The target is the Protein D2-like protein of Diaphorina citri, and the binder is an antibody Fv. The site spans loops, strands and helices, mixing aromatic and aliphatic side chains with charged ones.

Target sequence: MPDMYYTSMMIAPDIPTFENSSMRYYLHSLTINILGKDKDKTGEDLVEYMGPAPHAGTGDHRYIWLVFKQPAFLKDVKEPRIKKDSTKGRAQYKWWLFMRHHNLSKPEAATFFYSVHDDHAKAHHEKILKLENDAIFS

Starting design: VH: QVQLKQSGPGLVQPSQSLSITCTVSGFSLSSSEVHWVRQSPGKGLEWLGVIGSGGGTDYNTPFTSRLSINKDNSKSQVFFKMNSLQSNDTAIYYCARTNILNLDALDYWGQGTLVTVSA VL: DILLTQSPVILSVSPGERVSFSCRASQSDDAIRHWYQQRTNGSPRLLIKYDWDQNDGIPSRFSGSGSGTDFTLSINSVESEDIADYYCQQSIFNPLTFGAGTKLELK

Computed backbone of the complex, before any changes:
């Protein structure tokens, strides 16, 4: 029985701030072809994870994790690859166009967290990643 | 289960202020955004502003000088205040929410508050 | 601001007919569209989100489609309870903007 493939995406709408969201949506992570049955991390990072780093005094920032079920393995994906230390192409990311292009439906799983403090945000983020993995394998 | 209930209709004199309270139930204001939209025959549906889950606000440009949105998470209440009303502010005013799964979709709306500004 | 142009202003159809509502956006790389129904004396009701996805509790006869600048709401078999005004909305770029609406009425 073939396994299901998944796309995982993290986006932030409140960039640089909620009141001035001129960089909405900021793409923090995009991984495709994640095998839902495999316990080990799988898939191809199109956009390598860039953690939250909100500037002091800019308030709360939402970070939204989305997991989509793919209709099939995605081959010859044309989206540009982005390394973890690069910001090029992350701002004003049009995630709905990615969904349309790859026939992704509504998310199978979704959650969000806030980041205003490094230690708290990191711990909360790790908890959310565990929940996302459980939803994929359930 | 999810409900937004607005305070009742108002007759407002020109240059006076409008205050509407939106009381929510079935969800938390700490994890949702509440938007304000008004509807009039002349302008149809017009977005006024939003208060985010963290308390930040964003207002449509024509209203920035006279609109204030606040909330009290513990009372499940959002407070809309608009100053210096004129006759063209006559409209039905709505509060409406979004959540994470509907990303900017207004999935639940209040019943509306008819506001009439006398001529 | 994203301008949304809805057409026609009024749709008159018989029960059981298929009907389509048009929404055209001013920009081709455009924001997400949502569709709302508003019955007389009622509040707007979310029907379709993300161009195509039905909101919970919405009858299957409602569907959304489109891309680029042209978006469509369809009812595959109109019922009398569908008499209402229908609005499209874009949501990515503040200010959020709505079309002027299309009134659905029965012949």
């Amino acid at each position: 029985m073939p396994d299901m493939y998944y796309t995982s995406m993290m986006i932030a709408p409140d960039i640089p701030t909620f009141e001035n969201s001129s960089m909405r949506y900021y793409l923090h992570s995009l991984t495709i072809n994640i095998l839902g049955k495999d316990k080990d991390k799988t898939g191809e990072d199109l956009v390598e994870y860039m953690g939250p780093a909100p500037h002091a005094g800019t308030g709360d920032h939402r970070y939204i994790w989305l997991v989509f079920k793919q209709p099939a393995f995605l081959k010859d994906v044309k989206e540009p690859r982005i390394k973890k230390d690069s910001t090029k192409g992350r701002a004003q990311y049009k995630w709905w166009l990615f969904m349309r292009h790859h026939n992704l439906s509504k998310p199978e799983a979704a959650t969000f967290f806030y980041s205003v403090h490094d230690d708290h945000a990191k711990a909360h983020h790790e908890k959310i990643l565990k929940l996302e993995n459980d939803a994929i394998f359930s | 289960q999810v409900q937004l209930k607005q305070s009742g209709p108002g007759l407002v004199q020109p240059s006076q202020s409008l205050s509407i309270t939106c009381t929510v139930s079935g969800f938390s204001l700490s994890s949702s955004e509440v938007h304000w939209v008004r509807q009039s025959p002349g302008k149809g549906l017009e977005w006024l502003g939003v208060i985010g889950s963290g308390g930040g606000t964003d207002y449509n440009t024509p209203f920035t000088s006279r609109l204030s949105i606040n909330k009290d998470n513990s009372k499940s209440q959002v407070f809309f205040k608009m100053n210096s009303l004129q006759s063209n502010d006559t409209a039905i005013y709505y509060c409406a929410r979004t959540n994470i799964l509907n990303l900017d979709a207004l999935d639940y709306w209040g019943q509306g508050t008819l506001v009439t500004v006398s001529a | 601001d994203i301008l949304l142009t809805q057409s026609p202003v009024i749709l008159s159809v018989s029960p059981g007919e298929r009907v389509s509502f048009s929404c055209r956006a001013s920009q081709s790389d455009d924001a997400i569209r949502h569709w709302y129904q508003q019955r007389t004396n009622g509040s707007p009701r979310l029907l379709i989100k993300y161009d195509w996805d039905q909101n919970d509790g919405i009858p299957s006869r409602f569907s959304g489609s489109g891309s680029g600048t042209d978006f469509t709401l369809s009812i595959n078999s109109v019922e009398s309870e569908d008499i209402a005004d229908y609005y499209c909305q874009q949501s990515i770029f503040n200010p959020l903007t709505f079309g002027a609406g299309t009134k659905l009425e029965l012949k």

All structures and binding effects described here are computed predictions rather than measurements. Residues are numbered sequentially along each chain.

## Trial 1: light-chain I92L

I92L changes a CDR-L3 isoleucine that rests against target Trp96. Predicted binding is essentially unchanged, and the starting design remains the current lead. Leucine keeps the contact, suggesting that either shape fits, while light-chain Phe93 gains one with target Ser22.

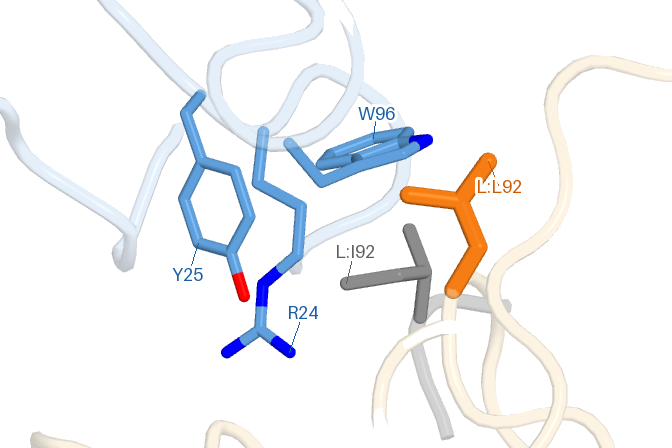
Light-chain I92L near target Arg24, Tyr25 and Trp96, with the old side chain gray, the new one orange and target residues blue. Each close-up shows one of several predicted models, with close polar atoms joined by dashes; some don't hold up in repeat predictions, and the text doesn't count them.

## Trial 2: light-chain D30K and Y50L

D30K reverses the charge of a CDR-L1 residue whose backbone hydrogen-bonds to target Trp96, and Y50L removes a CDR-L2 ring lying against target Trp95. The pair is expected to hurt binding and is dropped. No reliable pose emerges, so contacts cannot explain the loss.

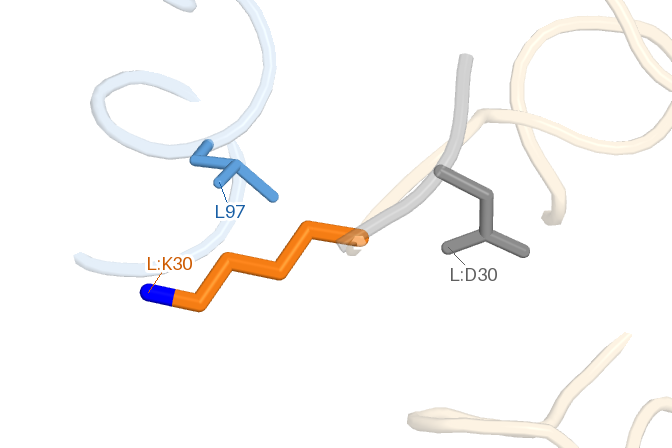
Light-chain D30K beside target Leu97.

## Trial 3: heavy-chain S53K and G54E

In CDR-H2, S53K replaces a serine hydrogen-bonded to target Tyr114, and G54E replaces a glycine that grazes target Asp60 and Tyr114. A large predicted loss leaves the current lead in place. The variant cannot be positioned with confidence, so crowding by two long side chains is only a possible cause.

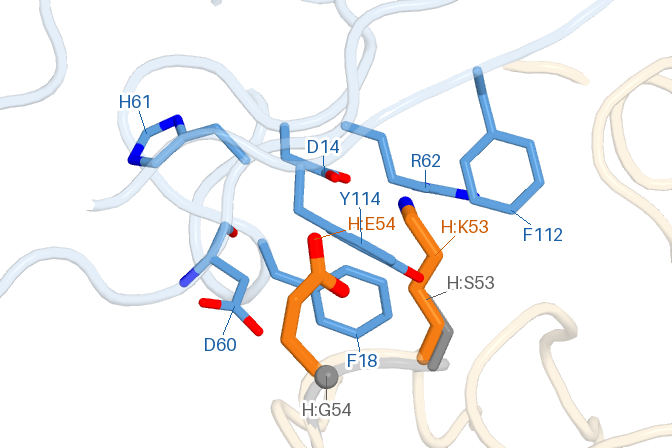
Heavy-chain S53K and G54E, laid onto the earlier design's pose, near target Asp60, Arg62 and Tyr114.

## Trial 4: heavy-chain V34I and light-chain A31G

V34I alters a CDR-H1 residue with no consistent target contact, while A31G trims a CDR-L1 alanine that brushes target Trp96. The prediction hardly moves, and neither is kept. Isoleucine also makes no lasting contact and glycine stays at the edge of Trp96, consistent with peripheral roles here.

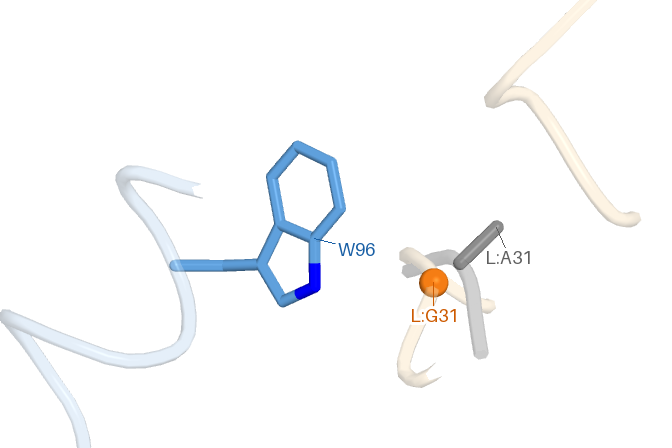
Light-chain A31G beside target Trp96.

## Trial 5: heavy-chain G56R

G56R places a long, positive side chain in CDR-H2, where glycine only skims target Phe18 and Glu19. The result is a predicted gain, and the variant becomes the current lead.

The arginine lies against target Phe18, forms a salt bridge with Glu19 and hydrogen-bonds to the backbone of Thr58. Heavy-chain Asp58 also meets target Glu19. Arginine probably suits this spot because it can both cover an aromatic ring and reach nearby polar partners.

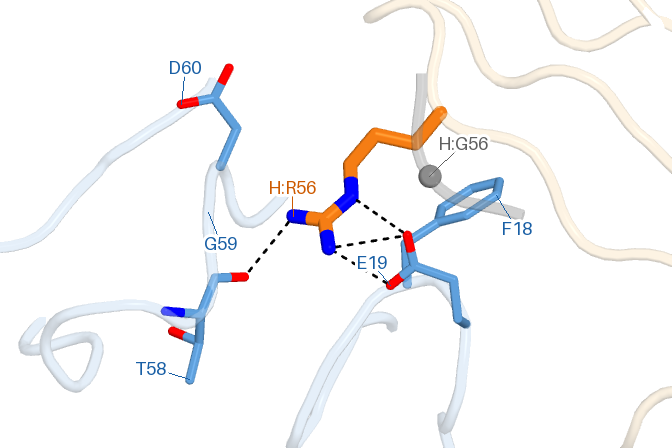
Heavy-chain G56R among target Phe18, Glu19, Thr58 and Asp60.

## Trial 6: light-chain D53N

D53N neutralizes a CDR-L2 aspartate that sits loosely by target Ser105 and Lys106 in the current lead. No clear change is predicted, so aspartate stays. Asparagine settles against target Ser105, but the charge at this position appears to matter little.

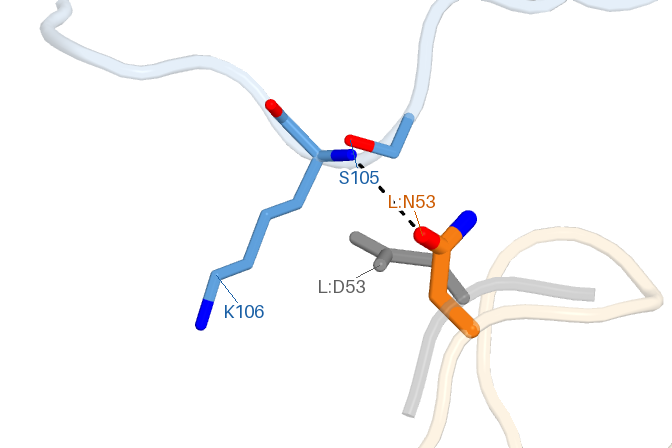
Light-chain D53N beside target Ser105 and Lys106.

## Trial 7: heavy-chain E33D

E33D shortens the CDR-H1 acid that forms a salt bridge with target Arg62. The mutation is predicted to be neutral and is not adopted. Aspartate preserves the bridge, suggesting that either length serves. Elsewhere, heavy-chain Leu103 gains contact with target Tyr25, and heavy-chain Arg56 loses its hydrogen bond to target Thr58.

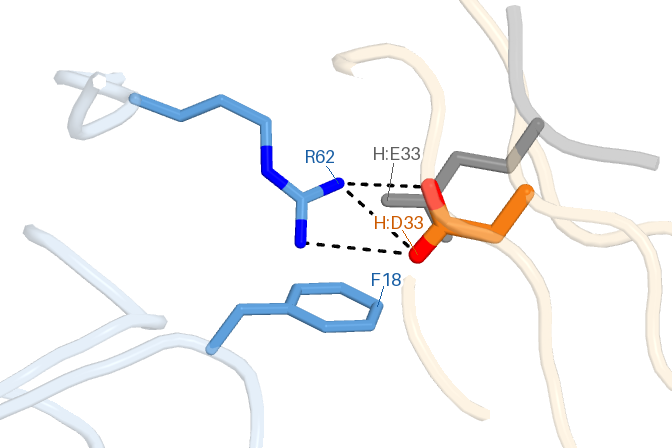
Heavy-chain E33D near target Phe18 and Arg62.

## Trial 8: heavy-chain G54R and light-chain I32Y

G54R replaces a CDR-H2 glycine whose backbone now hydrogen-bonds to target Tyr114. I32Y replaces a CDR-L1 isoleucine nestled against target Trp95 and Trp96. Together they leave predicted binding about level, and the current lead stands.

The arginine contacts target Tyr114 and forms a salt bridge with Asp60, while the tyrosine keeps only Trp96. Heavy-chain Leu103 loses target Trp95, and heavy-chain Asp104 loses its salt bridge to target Arg24. These CDR-H3 losses may offset the new interactions.

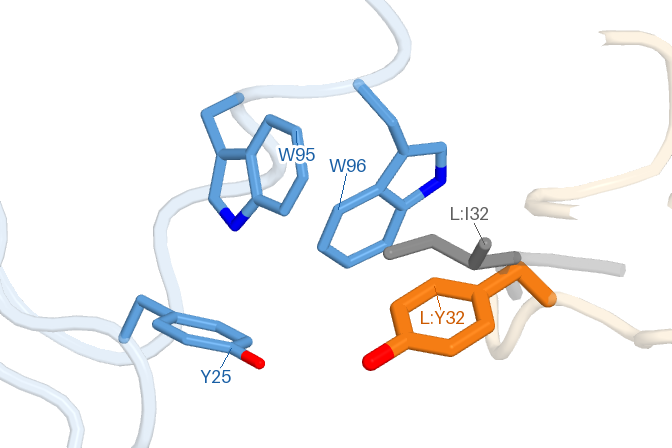
Light-chain I32Y near target Tyr25, Trp95 and Trp96.

## Trial 9: light-chain A31G and I32Y

A31G removes the methyl group bordering target Trp96, and I32Y replaces the adjacent isoleucine that contacts target Trp95 and Trp96. This combination is expected to help, and both mutations join the current lead.

The pose shifts. Tyrosine hydrogen-bonds to the backbone of target Arg24 and lies against Lys94 and Trp96, while glycine remains marginal. Heavy-chain Leu103 moves from target Trp95 to Pro13, and the backbone hydrogen bond of light-chain Asp30 switches from target Trp96 to Lys94. Glycine may give the loop freedom to seat the tyrosine, but neither mutation is tested alone.

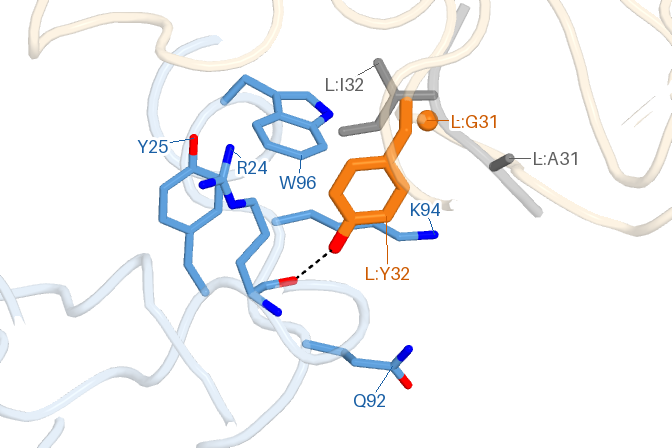
Light-chain A31G and I32Y, with the old binder laid onto the new pose, near target Arg24, Lys94 and Trp96.

## Trial 10: heavy-chain L103H and light-chain Y50K

L103H replaces the CDR-H3 leucine touching target Pro13, and Y50K replaces the CDR-L2 tyrosine set against target Trp95 and Trp96. The predicted loss is large, and both are discarded.

Histidine contacts target Tyr25 and Trp96 instead, and lysine scarcely reaches the tryptophans. CDR-H3 gains some contacts, including with target Ile136, but loses others, including the hydrogen bond from heavy-chain Asp104 to target Tyr25. Poorer hydrophobic packing is a plausible cause, though each mutation's share is unknown.

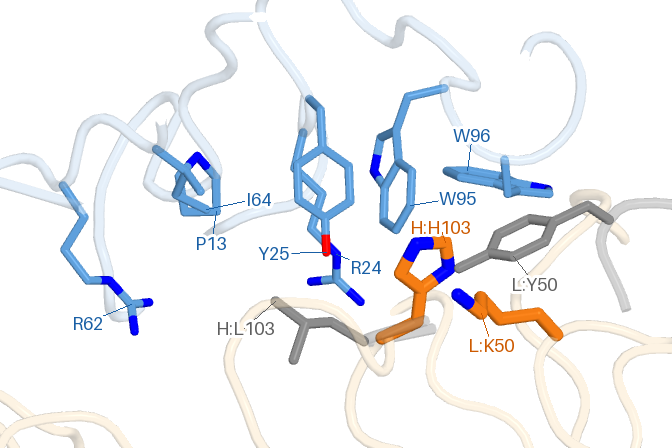
Heavy-chain L103H and light-chain Y50K near target Pro13, Tyr25, Trp95 and Trp96.

## Trial 11: heavy-chain S53G and light-chain W52F

S53G removes the hydroxyl bonded to target Tyr114, and W52F shrinks a CDR-L2 ring that meets target Trp96 and Arg100. The variant brings a predicted loss and is set aside. Glycine only grazes Tyr114, phenylalanine retains just Arg100, and CDR-L3 loses contacts with target Glu19 and Ser22. Either smaller residue could be responsible.

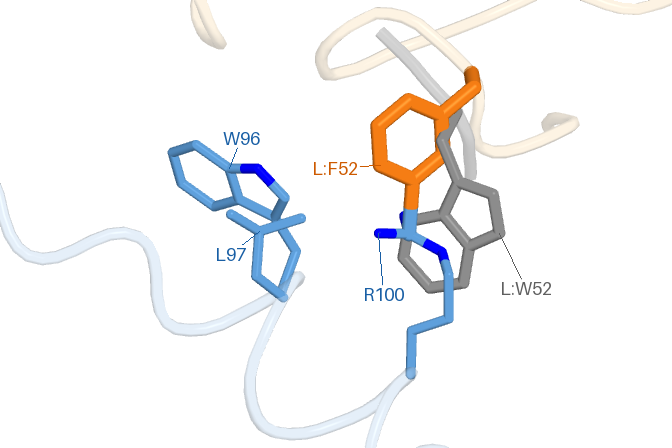
Light-chain W52F near target Trp96, Leu97 and Arg100.

## Trial 12: light-chain W52F

W52F now comes alone, replacing the same tryptophan against target Trp96 and Arg100. It is expected to hurt, so tryptophan stays.

Phenylalanine touches target Leu97 and Arg100 but not Trp96. Light-chain Asp53 gains a salt bridge with target Arg100, yet light-chain Tyr32 loses target Lys94, and heavy-chain Glu33 approaches the like-charged target Asp14. The larger indole probably fills this surface better, which could also account for the preceding loss.

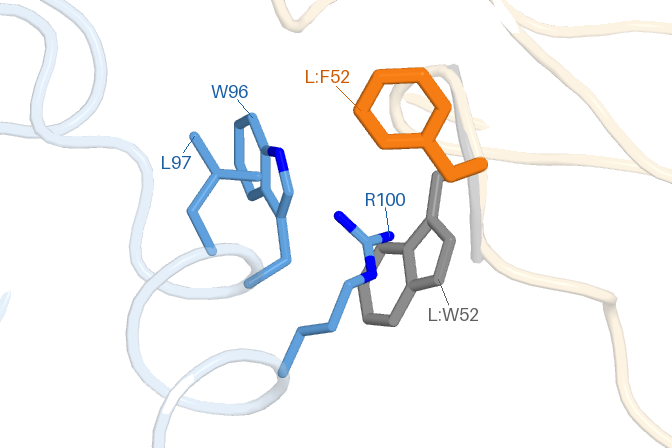
The single light-chain mutation W52F beside target Trp96, Leu97 and Arg100.

## Trial 13: heavy-chain G52E and D58A

In CDR-H2, G52E adds an acid where glycine lightly touches target Phe18, and D58A removes one that rests against target Glu19. A predicted gain makes this variant the current lead.

Glutamate lies along target Phe18, forms a salt bridge with Arg62 and hydrogen-bonds to Tyr114. Alanine contacts target Phe18 and Glu19. Heavy-chain Arg56 moves its salt bridge from target Glu19 to Asp14, although it also nears the positive Arg62. The new glutamate interactions and relief of repulsion near Glu19 may both contribute, and the trial does not separate them.

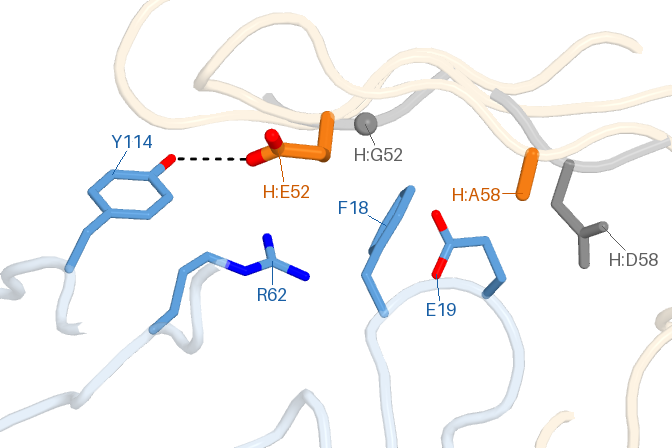
Heavy-chain G52E and D58A among target Phe18, Glu19, Arg62 and Tyr114.

## Trial 14: heavy-chain S30T and S53D

S30T enlarges a CDR-H1 serine at the fringe of target Phe112, and S53D puts an acid in place of the serine bonded to target Tyr114. The outcome is a predicted loss, and neither is retained.

Threonine remains peripheral, while aspartate keeps the hydrogen bond and adds a salt bridge with target Arg62, so the contacts do not explain the result. Another acid may be costly where heavy-chain Glu33 and Glu52 already engage that arginine.

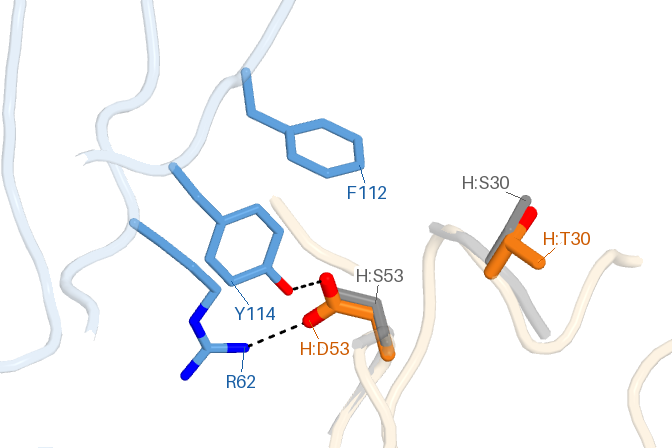
Heavy-chain S30T and S53D near target Arg62, Phe112 and Tyr114.

## Final design and target preferences

The best design comes from trial 13 and carries heavy-chain G52E, G56R and D58A with light-chain A31G and I32Y. It shows a large predicted gain over the start, and its interface is modelled with confidence.

Final design: VH: QVQLKQSGPGLVQPSQSLSITCTVSGFSLSSSEVHWVRQSPGKGLEWLGVIESGGRTAYNTPFTSRLSINKDNSKSQVFFKMNSLQSNDTAIYYCARTNILNLDALDYWGQGTLVTVSA VL: DILLTQSPVILSVSPGERVSFSCRASQSDDGYRHWYQQRTNGSPRLLIKYDWDQNDGIPSRFSGSGSGTDFTLSINSVESEDIADYYCQQSIFNPLTFGAGTKLELK

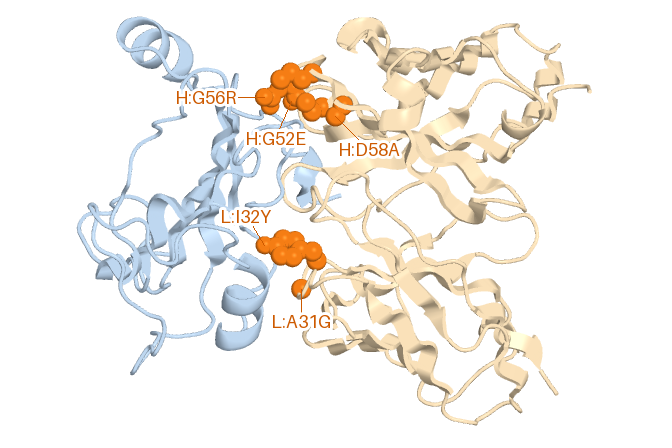
The final complex, with the target pale blue, the binder pale orange and side chains that differ from the start as orange spheres.

Around target Phe18, Arg62 and Tyr114, the predictions favor side chains that combine packing with polar bonds. These are glutamate at heavy-chain 52, together with alanine at 58, and arginine at 56 reaching the target's acidic loop residues. Either acid serves at heavy-chain 33, and the small heavy-chain Ser53 and Gly54 hydrogen-bond to target Tyr114.

Around target Lys94, Trp95, Trp96 and Arg100, they favor large aromatics: light-chain Tyr50, Trp52 and Tyr32, the last paired with Gly31. In CDR-H3, the modelled interface uses hydrophobic heavy-chain Ile100, Leu101 and Leu103, with Asp104 engaging target Arg24 and Tyr25.

The predictions disfavor shrinking light-chain Trp52 to phenylalanine. On evidence from paired mutations only, they also argue against removing the ring at light-chain 50, placing histidine at heavy-chain 103 or putting either charge at heavy-chain 53. An added salt bridge does not by itself ensure a predicted gain.